# Mutations in a minibinder against a Natrialbaceae histidine kinase

The target was a histidine kinase from Natrialbaceae, or possibly one domain of it.

Target sequence: MPSHSVLLVEDSEFITEHVSTALESSHGFEVNAVTTGEATRTALADDAQSFDCIVSSYELPDETGIDLAASLDDASVPFVLFTGNPLEPLVDEALSAGVSAFVSKSTHATGEMNVFANRIRLAIEAHGN

Starting binder sequence: SYYEIKRITEKYVERIFRLGEAKGSQLREKFKELIELLRNLGYEIDEKELKELFLKIVMKYYP

Computed backbone of the complex, before any changes:
């Protein structure tokens, strides 16, 4: 089975290490990480890199993950918002910005992260990738 | 015991968030401070298990 490539957008290297270890070791993803919205756009513009899914935290140093999603013209790569609780105030705004799915930091980023991994796969499948 | 470590960790995390000392870039340093706190109290620490617990609690506080 081909591995899926994930672009993880997260400010905390400690959180990045935690999430990347679980997604790579338990679920076979290839994870590359950046820390800002600007670095995300740079990585997506690099012809040498190809990503199947973007997973972004809500609070980034330069913008929100929702603003980042809205700034991306390319709908061919699903965007998953990786955010804490509560999600309800953000849902309408995120969907309008083109966010494909949500992952809860408080409930889905623990242990082997099975729900997290499944939501990434479902987002990829829904985009035809 | 595990429950004692968990309670101490919960209080520690609440404190660092209340004090504004838990930005993403600070979390590794705060985790090292937690390890030191628990060792000074006489607990045996499995760092991998404590990291899992610490981040599980921390992630309840981030938007």
């Amino acid at each position: 089975m081909p591995s899926h490539s994930v672009l993880l957008v997260e400010d905390s290297e400690f959180i990045t290490e935690h999430v990347s270890t679980a997604l790579e070791s338990s679920h076979g993803f290839e994870v590359n990480a950046v820390t800002t919205g600007e670095a995300t756009r740079t990585a997506l513009a690099d012809d040498a890199q190809s990503f199947d899914c973007i997973v972004s935290s809500y609070e980034l140093p330069d913008e929100t993950g929702i603003d980042l999603a809205a700034s991306l013209d390319d709908a061919s790569v699903p965007f998953v918002l990786f955010t804490g609780n509560p999600l309800e105030p953000l849902v309408d705004e995120a969907l309008s910005a083109g966010v494909s799915a949500f992952v809860s930091k408080s409930t889905h980023a623990t242990g082997e992260m099975n729900v997290f991994a499944n939501r990434i796969r479902l987002a990829i499948e829904a985009h035809g990738n | 015991s595990y429950y004692e470590i968990k309670r101490i960790t919960e209080k520690y995390v609440e404190r660092i968030f209340r004090l504004g000392e838990a930005k993403g870039s600070q979390l590794r340093e705060k985790f090292k401070e937690l390890i030191e706190l628990l060792r000074n109290l006489g607990y045996e620490i499995d760092e991998k298990e404590l990291k899992e617990l610490f981040l599980k609690i921390v992630m309840k506080y981030y938007p």

All structures and binding effects described here were predicted by a model, and experiments might show something different.

## Round 1: K to V at position 51, E to S at position 52, P to Y at position 63

These binder mutations were predicted to be deleterious relative to the starting design. In helix 3, V51 still touched target F14 but could not keep the lysine's salt bridge to target E17, and the shorter S52 lost a hydrogen bond to the target G111 backbone. At the C-terminus, Y63 lay against target E59 and N85 without proline's backbone hydrogen bond to G84. Together, these polar losses probably outweighed the new packing.

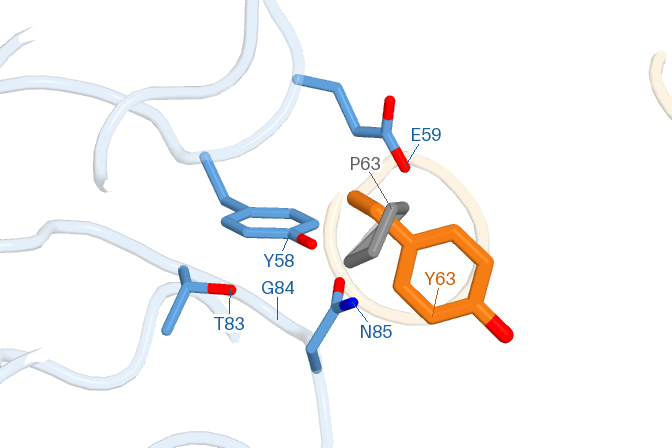
P to Y at position 63 is shown near target E59, G84 and N85, with the old side chain gray, the new one orange and target residues blue. Only one of the repeated predictions is pictured each time, with dashes for its possible hydrogen bonds; some don't hold up in repeat predictions, and the text doesn't count them.

## Round 2: G to H at position 24, Y to W at position 62, P to N at position 63

The calculation strongly disfavored these loop mutations. In the current lead, still the starting design, the G24 and P63 backbones hydrogen-bonded to target S12 and G84, respectively, and Y62 rested on target I15. The mutant could not be placed reliably on the target, so crowding by histidine or tryptophan was only a possible cause.

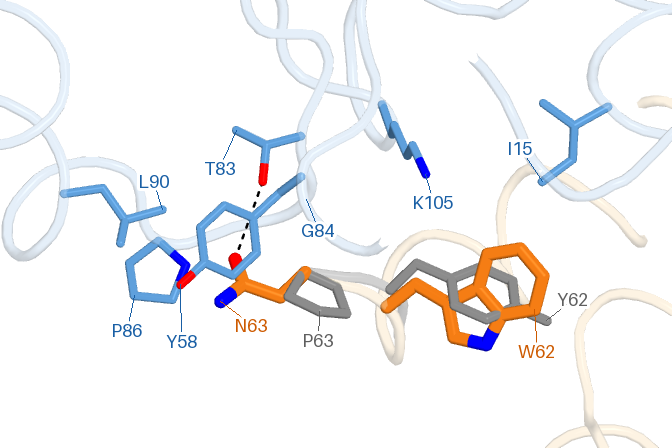
P to N at position 63 and Y to W at position 62 are shown with target I15, G84 and K105.

## Round 3: R to W at position 28, M to W at position 59

Predicted binding was greatly reduced. R28 in helix 2 had formed salt bridges with target E13 and E17, while M59 in helix 3 had fitted among target I15, K105 and A109. No dependable complex emerged, but tryptophan lacks both arginine's charge and methionine's slim flexibility, and either might have mattered.

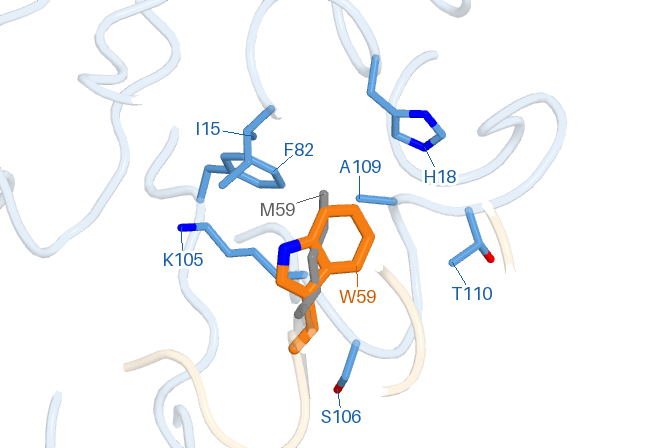
M to W at position 59 is shown among target I15, K105 and A109.

## Round 4: L to V at position 55, P to R at position 63

This pair was disfavored by the calculation. V55 in helix 3 retained leucine's contacts with target F14 and H18. R63 touched target E59 and N85, but formed no salt bridge and gave up the backbone bond to G84. Binder M59 also lost contact with target A109, suggesting a less well seated C-terminal end.

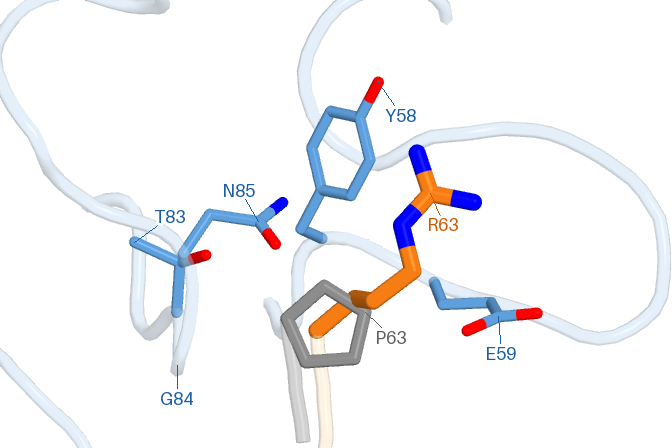
P to R at position 63 is shown beside target E59, G84 and N85.

## Round 5: L to Y at position 55, M to L at position 59

These mutations were predicted to be highly deleterious. L55 and M59, a turn apart on helix 3, had formed a nonpolar surface against target F14, I15 and H18. A bulky phenol and a branched leucine may have fitted this patch poorly, although the mutant's position was too uncertain to tell.

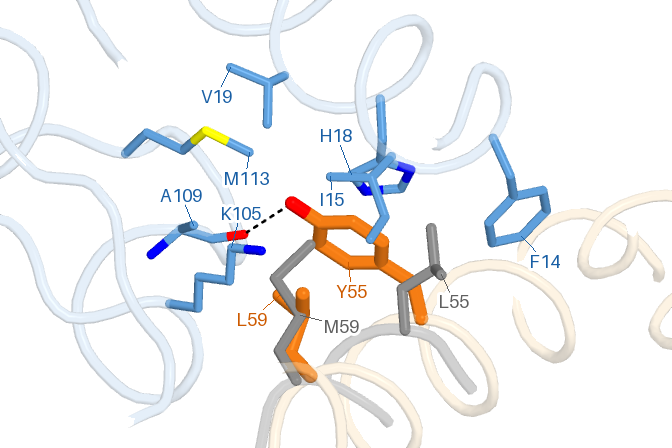
L to Y at position 55 and M to L at position 59 are shown with target F14, I15 and H18.

## Round 6: R to V at position 28, F to Y at position 31

Predicted binding fell sharply. Both original helix 2 residues had pressed against target F14, and the mutant had no well-defined binding mode. Valine could not replace arginine's pairing with target E13 and E17, and tyrosine may have brought a hydroxyl into a nonpolar contact.

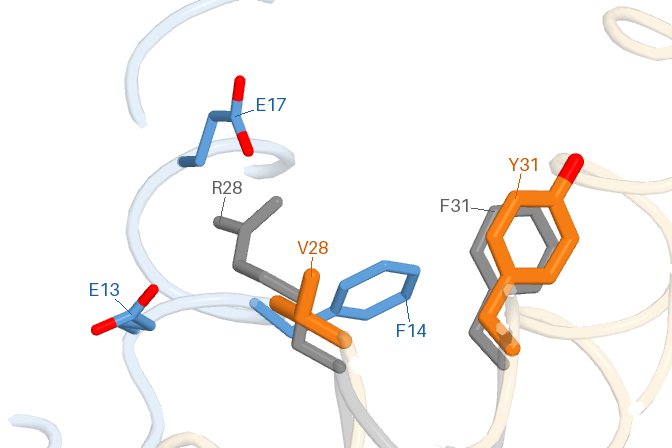
R to V at position 28 and F to Y at position 31 are shown with target E13, F14 and E17.

## Round 7: K to N at position 51, E to T at position 52, P to Y at position 63

This combination was strongly disfavored. The original residues had made polar links to target E17, G111 and G84, respectively, and their replacements could not be located with confidence. The setback exceeded that of round 1, which shared Y63, pointing to N51, T52 or both. Asparagine may have covered target F14 less well than lysine or valine.

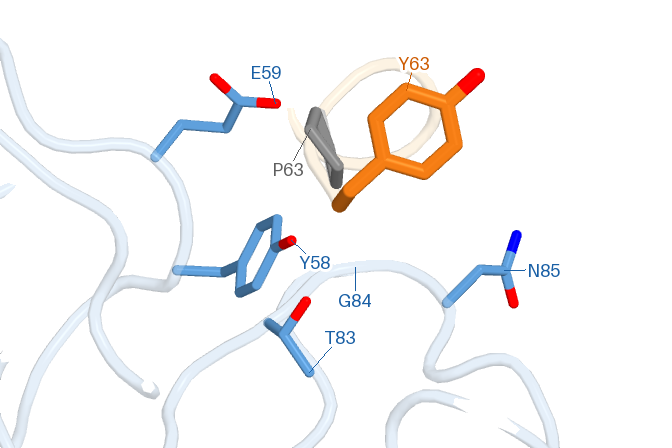
P to Y at position 63 is shown near target Y58, E59 and G84.

## Round 8: L to K at position 41, Y to M at position 62

Predicted binding was improved, and this design became the current lead. In the C-terminal loop, M62 kept tyrosine's contact with target I15 and added a backbone hydrogen bond to target G84, although binder M59 lost its contact with target A109. Flexible methionine may have let the loop settle more closely. Position 41 in helix 2 had no persistent target contact in either form, but lysine could have contributed indirectly.

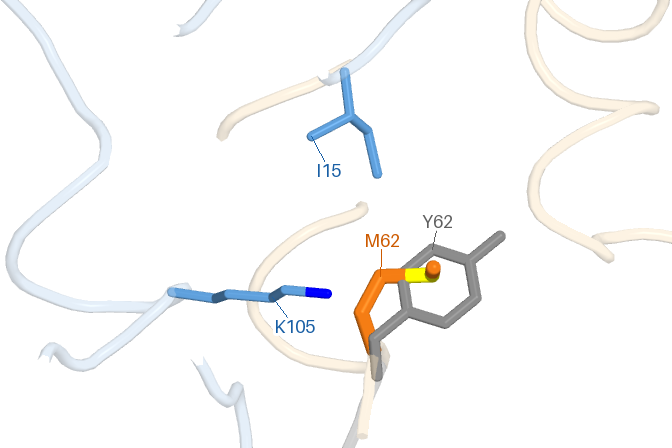
Y to M at position 62 is shown beside target I15 and K105.

## Round 9: E to L at position 52, L to R at position 55, K to Q at position 60

Against the new lead, these helix 3 mutations were predicted to be severely deleterious. E52 had only grazed target H18 and G111, as K60 had target S106, whereas L55 had sat against target F14 and H18. Placing a charge in that aromatic patch was a plausible cause, though there was no trustworthy complex to inspect.

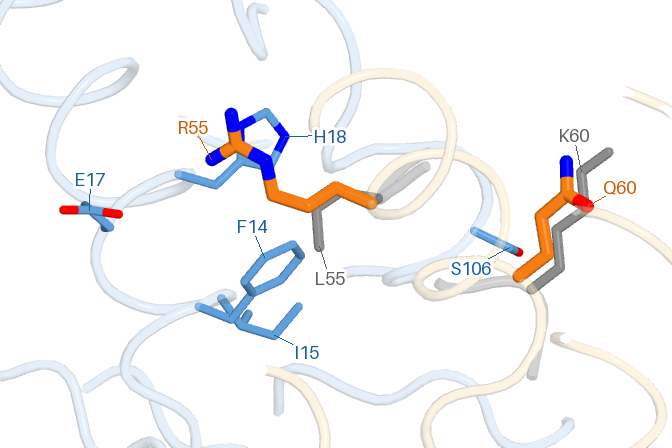
L to R at position 55 and K to Q at position 60 are shown with target F14, H18 and S106.

## Round 10: G to N at position 24, R to G at position 28, E to G at position 52

The calculation heavily disfavored this set and left its placement unresolved. G28 had no side chain to engage target E13, F14 and E17, and N24 may have disturbed the backbone bond to target S12. E52 had made only marginal contacts, but the new glycines could also have weakened helices 2 and 3.

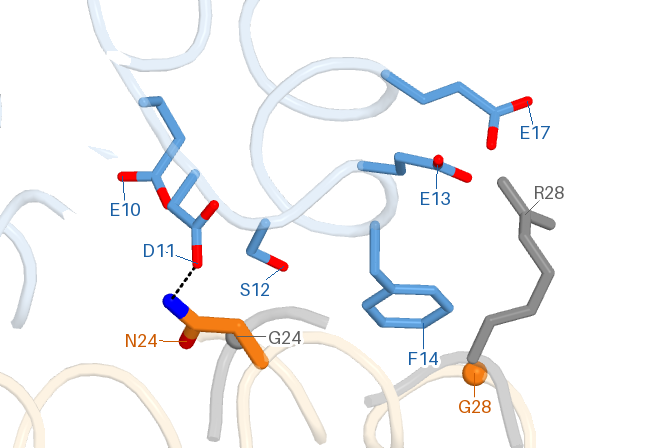
G to N at position 24 and R to G at position 28 are shown with target S12, E13 and E17.

## Round 11: R to M at position 28, M to N at position 59

Predicted binding was much reduced, with no reliable bound arrangement. M28 preserved a long side chain but removed the charge facing target E13 and E17. N59 put a short polar amide where methionine had met target I15 and K105. Either loss could have been responsible.

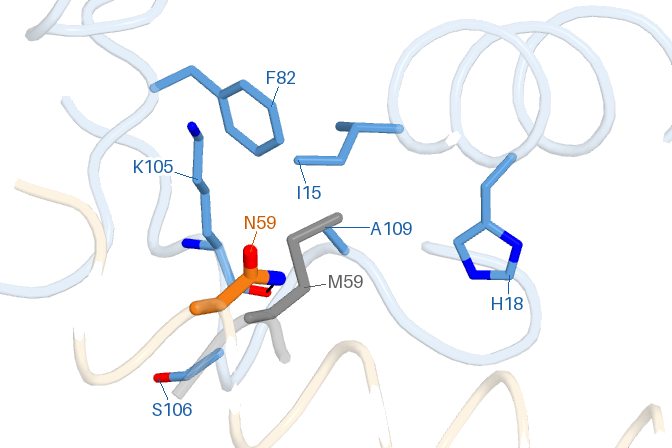
M to N at position 59 is shown near target I15, H18 and K105.

## Round 12: K to Y at position 51, E to N at position 52

The pair was predicted to be deleterious. Y51 stayed on target F14 and exchanged the E17 salt bridge for a hydrogen bond to target H18, while N52 made no lasting contact. The binder G24 backbone switched from target S12 to D11 and E13. Binder R28 and K56 lost their packing against target F14 and T110, respectively, suggesting that the local gain came at a wider cost.

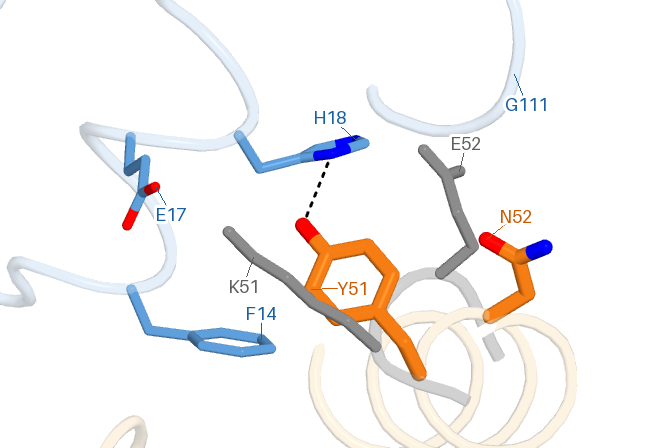
K to Y at position 51 and E to N at position 52 are shown with target F14, E17 and H18.

## Round 13: L to A at position 27, R to E at position 28, F to S at position 31

These helix 2 mutations were strongly disfavored by the calculation. L27 had covered target F14 and I15, and F31 had also met F14. The mutant's contacts could not be established, but alanine and serine offered much less nonpolar surface, and E28 would probably have repelled target E13 and E17.

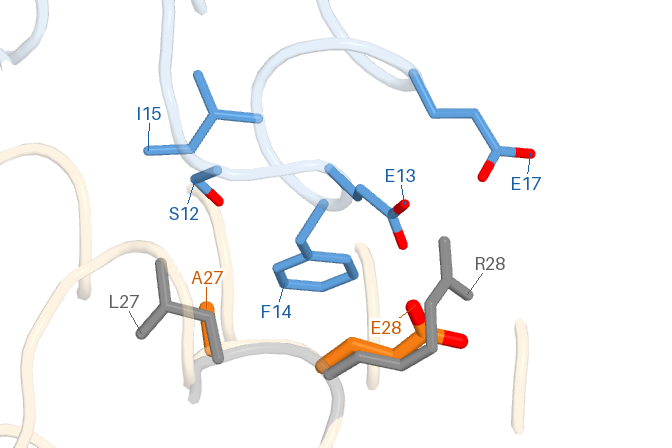
R to E at position 28 and L to A at position 27 are shown with target E13, F14, I15 and E17.

## Round 14: E to D at position 52, L to I at position 55

Predicted binding was reduced despite the conservative chemistry. D52 only brushed target H18, and I55 kept leucine's contacts with target F14 and H18, but binder K51 lost its salt bridge to target E17. The shorter acid or the altered branching may have changed how helix 3 sat.

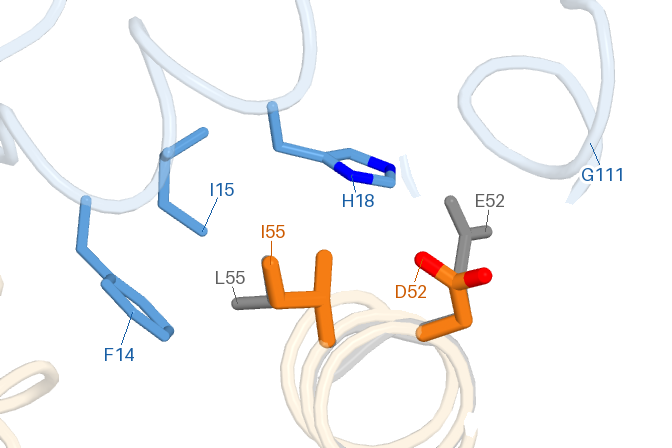
L to I at position 55 and E to D at position 52 are shown with target F14, H18 and G111.

## Round 15: L to M at position 27, K to S at position 51

These mutations were predicted to be strongly deleterious. M27 kept contact with target F14 but lost I15, and S51 scarcely reached target F14 and had no salt bridge to E17. Binder L55 gained contact with target I15, which apparently did not make up for these losses.

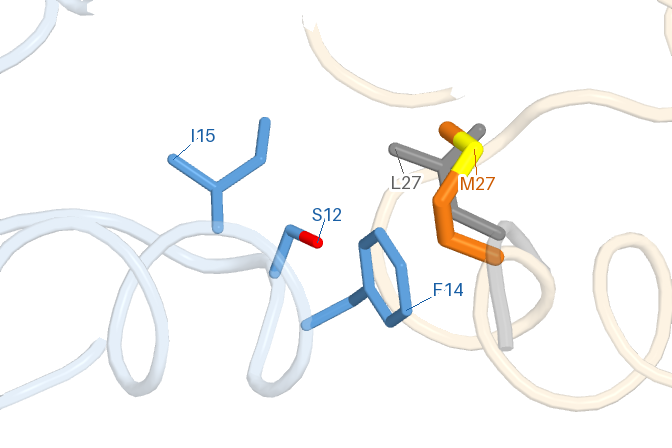
L to M at position 27 is shown beside target S12, F14 and I15.

## Round 16: Y to K at position 12, R to E at position 15, I to V at position 45

The calculation favored this set, which was carried into the current lead. Binder positions 12 and 15 in helix 1 and loop position 45 made no sustained target contact before or after. Elsewhere, the binder G24 backbone traded target S12 for hydrogen bonds to D11 and E13, and binder M59 regained target A109. The benefit was presumably indirect, and the G24 switch alone did not explain it, having also occurred in round 12.

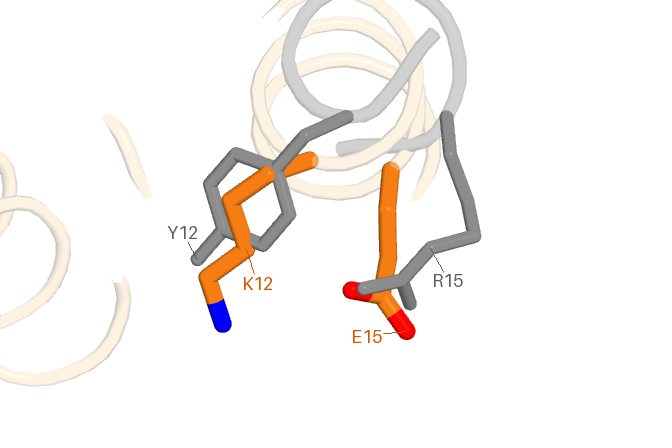
Y to K at position 12 and R to E at position 15 are shown, with no target residue close enough to draw.

## Round 17: L to R at position 19, Y to R at position 61

This pair was predicted to be beneficial and was added to the current lead. Neither site, in helices 1 and 3, consistently touched the target with either side chain. Binder E52 recovered its hydrogen bond to target G111, and K60 settled against target S106. In exchange, binder K51 lost its salt bridge to target E17, and P63 lost a backbone bond to target K105. Added positive charge may have suited the acidic target, but these mixed contact changes gave no clear explanation.

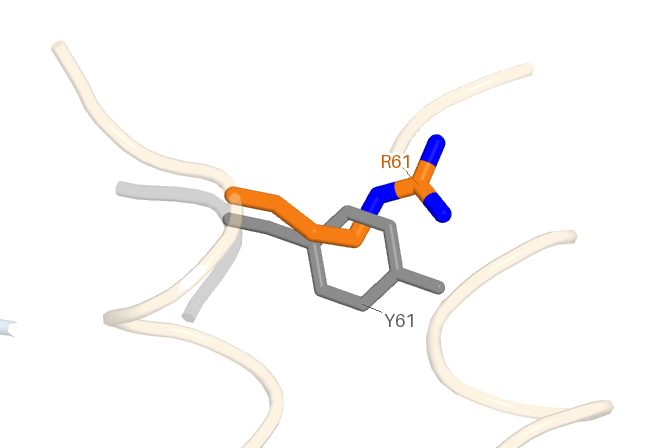
Y to R at position 61 is shown, with no target residue within drawing range.

## Round 18: F to L at position 54, K to Q at position 56, M to A at position 59

Predicted binding dropped steeply, and the current lead was retained. Along helix 3, F54 had contacted target F14, K56 target T110, and M59 target I15, K105 and A109. Smaller side chains may have left gaps, although no credible complex was obtained.

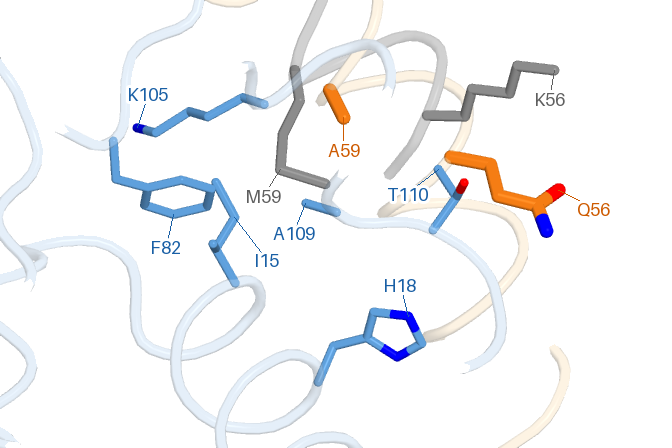
M to A at position 59 and K to Q at position 56 are shown with target I15, K105 and T110.

## The final design and the target's preferences

The best design came from round 17 and combined the mutations of rounds 8, 16 and 17. Its predicted binding was greatly improved over the start, and its interface was modelled with confidence.

Final binder sequence: SYYEIKRITEKKVEEIFRRGEAKGSQLREKFKELIELLRNKGYEVDEKELKELFLKIVMKRMP

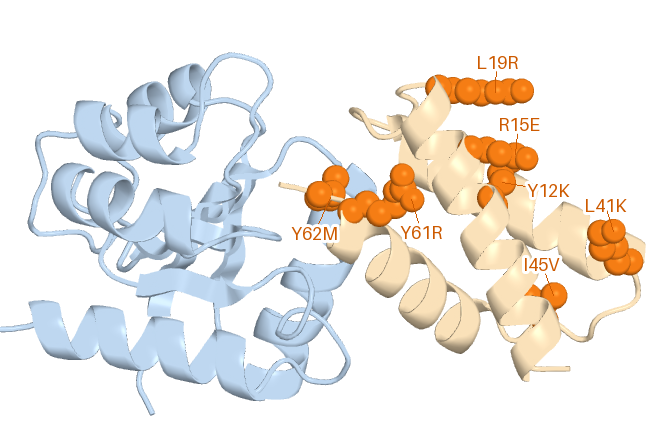
The whole final complex is shown with the target pale blue, the binder pale orange and side chains that differ from the start as orange spheres.

The predictions favored a close nonpolar fit around target F14 and I15. The binder supplied this with leucines at 27 and 55, phenylalanines at 31 and 54, flexible methionines at 59 and 62, and the long chain of K51. They also favored keeping arginine at 28 opposite target E13 and E17, whereas the K51 salt bridge was dispensable.

At the edges, the preferred design kept binder G24 and P63 for backbone hydrogen bonds, the former to target D11 and E13 and the latter to target G84. The long side chains of binder E52, K56 and K60 reached target G111, T110 and S106, respectively.

Combinations that shrank, enlarged or added polarity to the central nonpolar residues, or removed the positive charge at 28, were disfavored, although no mutation was tested alone. Apart from M62, the favored mutations lay outside the contact surface and mostly introduced charged side chains. The predictions therefore supported preserving the central contacts and varying the positions away from them.